User: The target is the flagellar FliJ protein from Thermaerobacter.

Target sequence: MAMASGEPFRLQRVWDVRRLEALARLGEWGRWQARARQAQEEATLLEAQRRQAAGELAAVGPARPALEMVARWRELEQLGRRCQAAAGRAQVLRREAETRQQAAVAARREEQAYERLHDRHQRRQRQEAARREQAHLDEVAGRRPAREEVTGHDPW

Starting binder: MSEEEKEKEEEIKETIKAIEEMQEQLKKDEVKLLENAKKTAKNAEEYKETAEKILEEVEEKAKILDKLAYFVSKQLEELRRRRR

Backbone model:
Amino acid sequence: MAMASGEPFRLQRVWDVRRLEALARLGEWGRWQARARQAQEEATLLEAQRRQAAGELAAVGPARPALEMVARWRELEQLGRRCQAAAGRAQVLRREAETRQQAAVAARREEQAYERLHDRHQRRQRQEAARREQAHLDEVAGRRPAREEVTGHDPW
Amino acid sequence: MSEEEKEKEEEIKETIKAIEEMQEQLKKDEVKLLENAKKTAKNAEEYKETAEKILEEVEEKAKILDKLAYFVSKQLEELRRRRR
């Protein structure tokens, strides 16, 4: 059997770099996605607290001191500002995660393009090796007494 | 009239003024939030969704403040009725 190795894949080093870049972008996306998820959970928790506090204030009866009701309103507004800030942070982090997702997809597509080129190169090398082996076998067979052969390598 | 009753009436009047200022601030906040939502929305659908949430929250707050204003006004009326 002829050696399977002909020429090395000339883009091997570029393909290796693209693989590492794809892994790096995937890791970046994962870290940003986790940060976005944590920020969304915080925003959801704070919104639940705001809704509960608003409901408690809305249920306050007329016997409560006026200054107490105003103080509770101001506390509700402070909680509302925290809710808005948490929602803003979650939105920013979701956008960052989406940007990293797009970069990871693009990097994977670049890697796959080189993978397909490598596959074509490997198929071509196997075909070349098979042709060389058949030519060698034909030379060896030429030393035998002449006889009629049905060719095994030529499609009809 | 006692000194404590006069001081309590003044406190209630200050509270009414504070609630009125809060109602006015809520109107200003609504305008600002809707303007910011318009500037930051990617498209009309995102703006509509954000604006609906803003208006719902503002309406919730307005109802609470209206209720508080009503209760404090009743406290003032009761205080003045008892002083006669």

Advisor: Every structure and change in binding here is predicted, not measured.

User: Would T15A hurt the binder's grip on the target?

Advisor: No, it is predicted to improve it greatly. Alanine still rests against target A66, and new contacts appear: binder E14 with target L67, A18 with target V70, and L68 with target L57. Binder M22 loses target V70. The smaller side chain probably lets the first helix settle closer. This becomes the baseline.

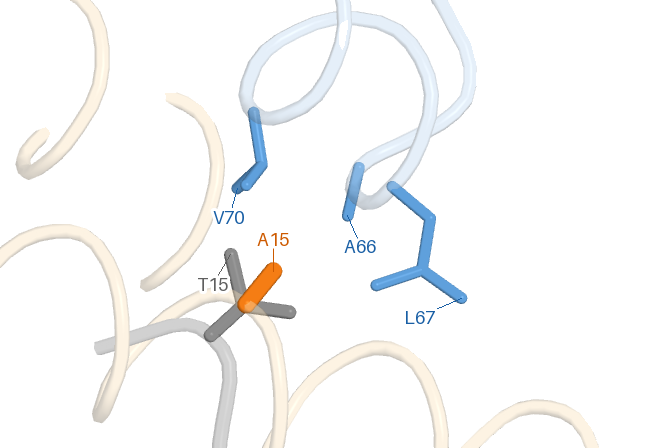
T15A beside target A66, L67 and V70, with the old side chain gray, the new one orange and target residues blue. In every panel, a dashed line is a polar contact in that particular model; the discussion ignores those that don't recur across predictions.

User: Does A15T+L68I sacrifice binding strength?

Advisor: Yes, predicted strength falls. Binder I68 keeps leucine's contacts with target L57 and M69, but binder E14 and A18 lose those they just gained. That fits threonine crowding target A66 again, though I68 may contribute. The baseline stays.

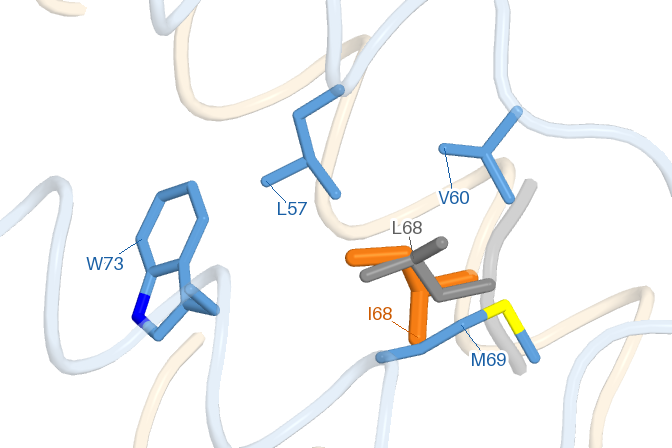
L68I with target L57, V60, M69 and W73.

User: Is binding preserved in E11I+A15E?

Advisor: No, it is predicted to drop sharply, with no reliable bound arrangement. In the baseline, these positions touch target L67 and A66. A charged glutamate plausibly fits poorly where alanine sits snugly, but the two swaps aren't separated.

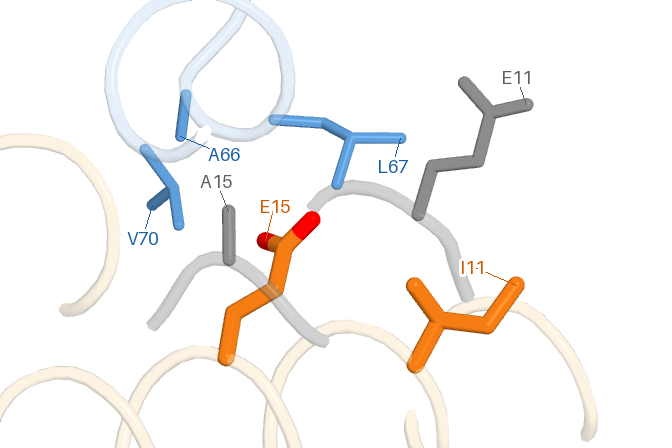
E11I+A15E near target A66, L67 and V70.

User: Would you keep A18W+L65D or drop it?

Advisor: Drop it; predicted binding suffers badly, and the binder finds no convincing placement. Tryptophan adds great bulk where binder A18 meets target V70, while aspartate puts a charge where binder L65 lies against target W73. Either could be disruptive.

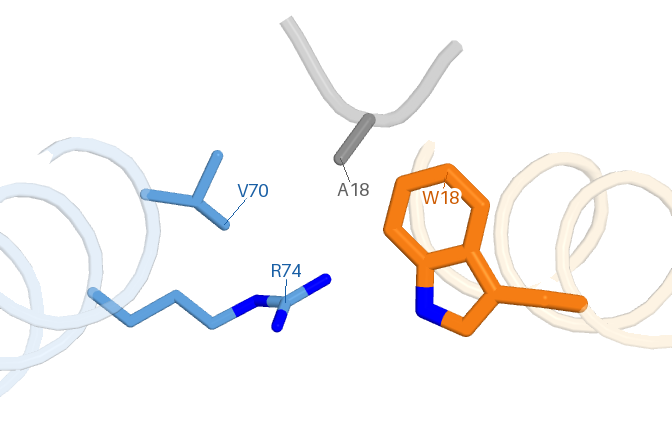
A18W overlaid on the baseline's pose, with target V70 and R74.

User: Is E11D+L65Q predicted to bind more strongly?

Advisor: No, it appears to bind more weakly. Binder D11 still touches target L67 and Q65 still touches target W73, so the contacts don't explain the loss. A shorter side chain at 11 or a more polar one at 65 may cover these hydrophobic partners less well. The baseline stands.

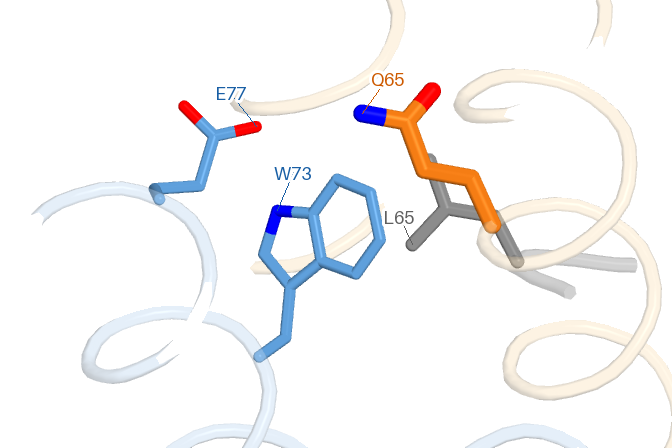
L65Q beside target W73 and E77.

User: What does K67P+L68K do to affinity?

Advisor: It greatly reduces predicted affinity, leaving the binder's position uncertain. Binder K67 normally hydrogen-bonds to the backbone of target A58, and L68 nestles against target L57 and M69. Proline cannot make that bond and strains helices, while lysine brings charge into a hydrophobic patch. Both are plausible causes.

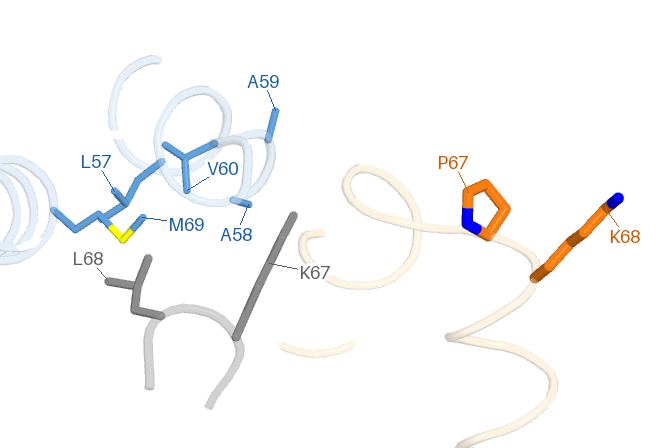
K67P+L68K overlaid on the baseline's pose, with target L57, A58, A59, V60 and M69.

User: Would A15P+M22I hurt the binder's grip?

Advisor: Yes, the predicted grip is far weaker, and no dependable complex emerges. Proline may distort the helix where binder A15 meets target A66. Branched isoleucine may also lack the flexible reach that takes binder M22 to target W73 and R74.

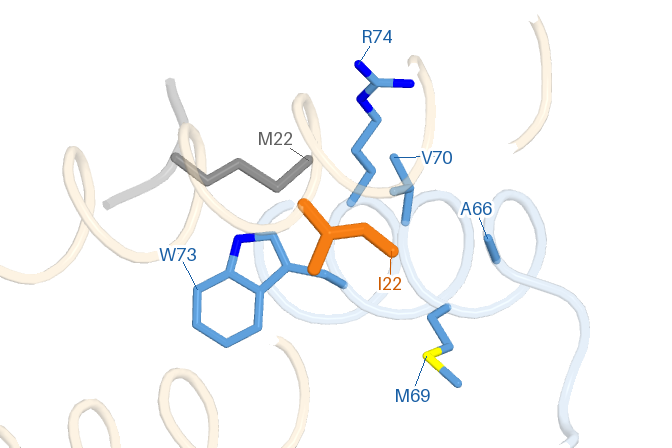
M22I overlaid on the baseline's pose, with target A66, M69, V70, W73 and R74.

User: Does E11L+L68I sacrifice binding strength?

Advisor: Yes, computed strength declines. Binder L11 still meets target L67, and I68 meets target L57 and M69, but binder E14 and A18 lose target L67 and V70. Those contacts also vanish with A15T+L68I, hinting that I68 shifts the helices in this baseline, though neither candidate isolates it.

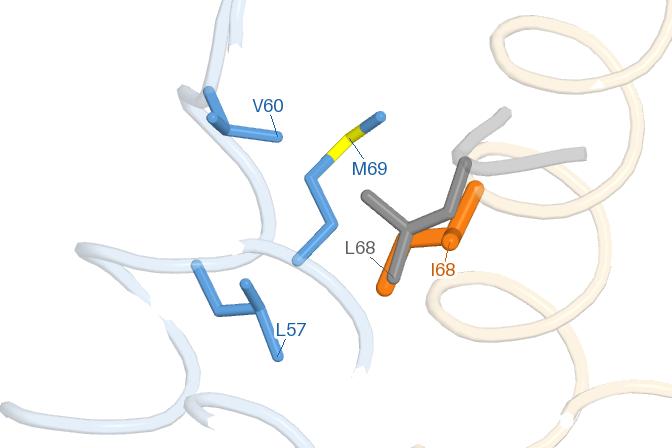
L68I beside target L57, V60 and M69.

User: Is binding preserved in L65W?

Advisor: No, predicted binding is much reduced, with no trustworthy fit to the target. Leucine lies against target W73, and a second large ring probably has no room there. With the aspartate and glutamine candidates, this suggests position 65 suits a medium-sized hydrophobic side chain.

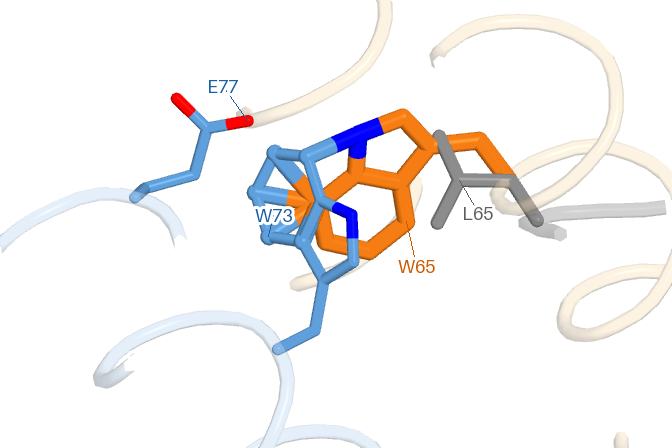
L65W next to target W73 and E77.

User: Would you keep K42R+E57Y or drop it?

Advisor: Keep it; predicted binding improves. Neither old residue holds a steady contact in the baseline. Now R42, in the binder's loop, forms a salt bridge with target E98 and lies against target R95 despite their shared positive charge. Binder Y57 rests on target R50, whose long side chain suits an aromatic ring. Either may drive the gain, and both enter the baseline.

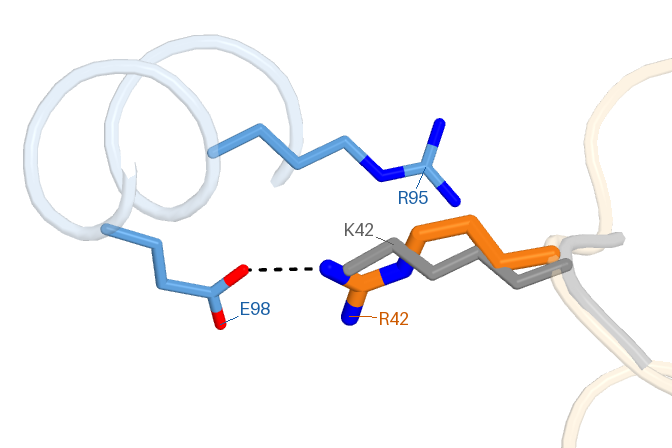
K42R with target R95 and E98, the old binder overlaid on the new pose.

User: Is I12L predicted to bind more strongly?

Advisor: No, it appears to bind more weakly. Both side chains only graze target A66, yet binder F71, on the other helix, loses target V60 and M69. The effect may be indirect, through how the binder's helices sit together. I12 stays.

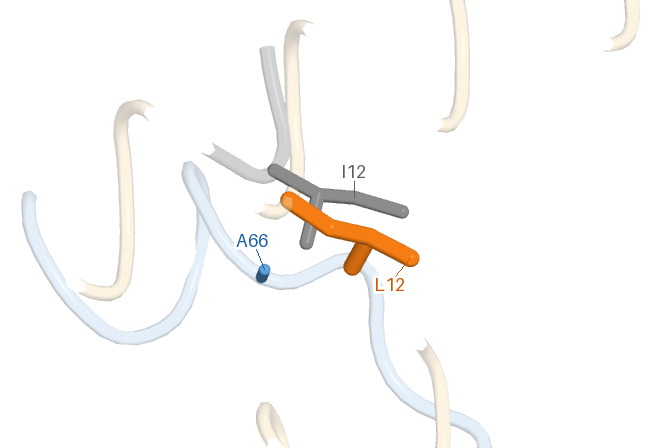
I12L near target A66.

User: What does F71H do to affinity?

Advisor: It leaves predicted affinity about the same. Phenylalanine lies across target V60, G61, P62 and M69. Histidine keeps the last two and hydrogen-bonds to the backbone of target V60, perhaps offsetting the lost packing. With no clear gain, the baseline retains F71.

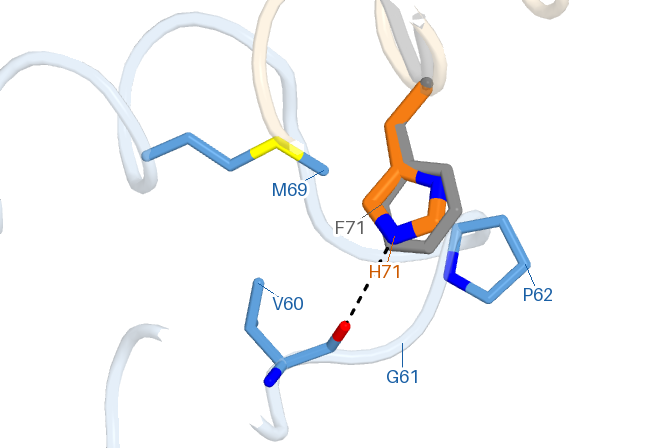
F71H with target V60, G61, P62 and M69.

User: Would I19F+K61M hurt the binder's grip?

Advisor: No, it is predicted to improve it. Binder F19 keeps target V70 and adds M69, while binder M61 keeps target W73 and adds L76. Elsewhere, binder M22 regains target V70, D29 forms a salt bridge with target R81, and L33 meets target Q84, although F71 loses target V60. A larger ring and an uncharged chain plausibly fill this hydrophobic surface better. The pair joins the baseline, with neither credited alone.

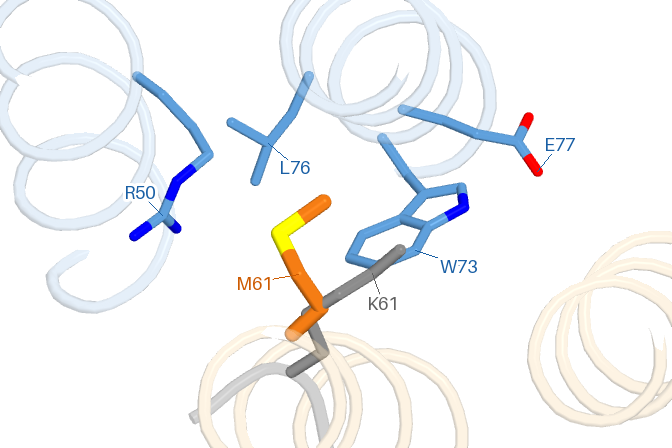
K61M among target R50, W73, L76 and E77.

User: Does M61R+L68V sacrifice binding strength?

Advisor: Yes, predicted strength drops. Binder R61 keeps target W73 and gains a salt bridge with target E77, but gives up target L76. The smaller V68 still touches target L57 and M69. The recent gains at binder M22, D29 and L33 disappear, so the lost packing seems to outweigh the new charge pair. The baseline holds.

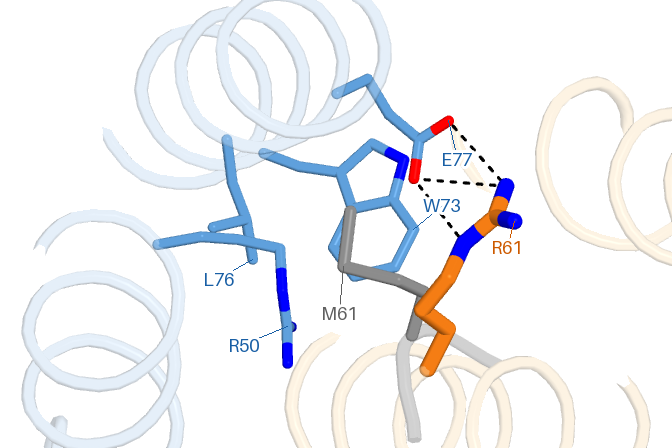
M61R among target R50, W73, L76 and E77.

User: Is binding preserved in I12L+L68I?

Advisor: Yes, it is essentially preserved in the prediction. Binder L12 still just brushes target A66, and I68 adds target W73 to L57 and M69, while binder E14 and A15 lose target L67 and A66. Both swaps appear in earlier, weaker candidates, so their effects may depend on each other or on the changed baseline. Neither is adopted.

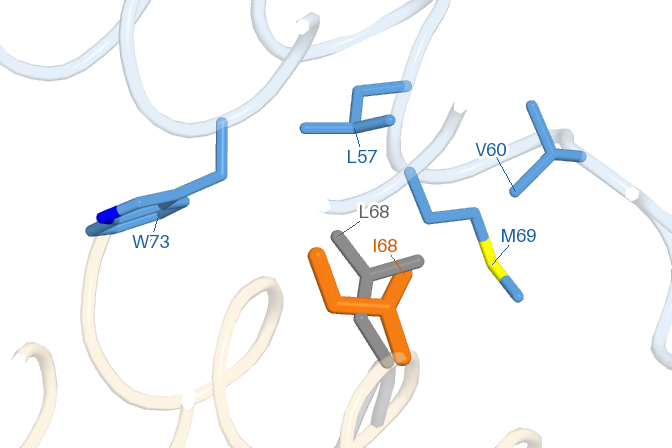
L68I with target L57, V60, M69 and W73.

User: Would you keep E14K+E60F or drop it?

Advisor: Drop it; predicted binding suffers. Binder K14 loses glutamate's contact with target L67. Binder F60 touches target A54 and escapes repulsion from target E47, but surrenders the salt bridge to target R50. Binder L68 gains target W73 while M22 loses target V70. The lost salt bridge is a plausible cost, though it isn't tested alone.

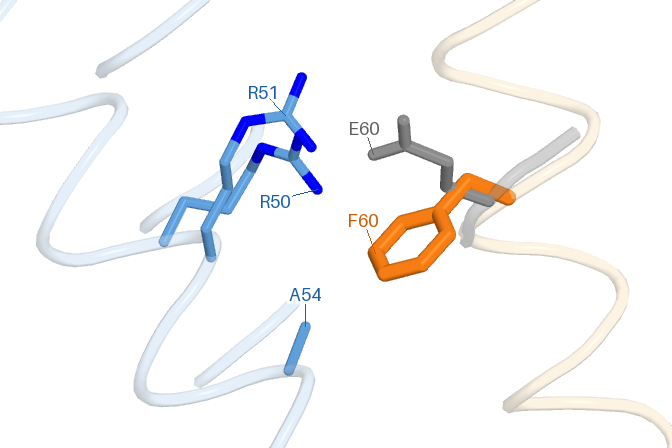
E60F near target R50, R51 and A54.

User: Which design comes out best overall?

Advisor: The one carrying T15A+I19F+K42R+E57Y+K61M. It is predicted to bind far better than the start, with a confidently modelled interface.

Final binder: MSEEEKEKEEEIKEAIKAFEEMQEQLKKDEVKLLENAKKTARNAEEYKETAEKILEYVEEMAKILDKLAYFVSKQLEELRRRRR

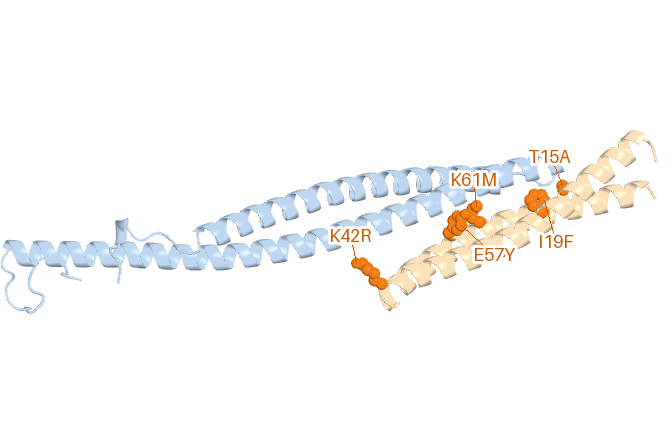
The final complex, with the target pale blue, the binder pale orange and the side chains that differ from the start as orange spheres.

User: What does this target want from a binder?

Advisor: The predictions favor close hydrophobic packing around target L57, A66, M69, V70 and W73. On the binder's first helix, that means a small residue at 15, the clearest single gain, and probably at 18, with F19 and flexible M22 supplying bulk. On the second, it means medium-sized nonpolar residues such as M61, I64, L65 and L68, and a ring at 71, where histidine also serves. Binder I64 is never varied, so its role rests on contacts alone.

Around that core, the favored design uses polar partners. Binder D29, R42, E46 and E60 form salt bridges with target R81, E98, R95 and R50, respectively. Binder Y57 lies against target R50, G80 and Q84, while binder K67 and Q75 hydrogen-bond to the target's backbone.

The predictions argue against tryptophan at binder position 65. Less firmly, since the evidence comes from paired swaps, they disfavor bulk at 18, prolines within the helices, charges at 15, 61, 65 or 68, and giving up the salt bridge at 60.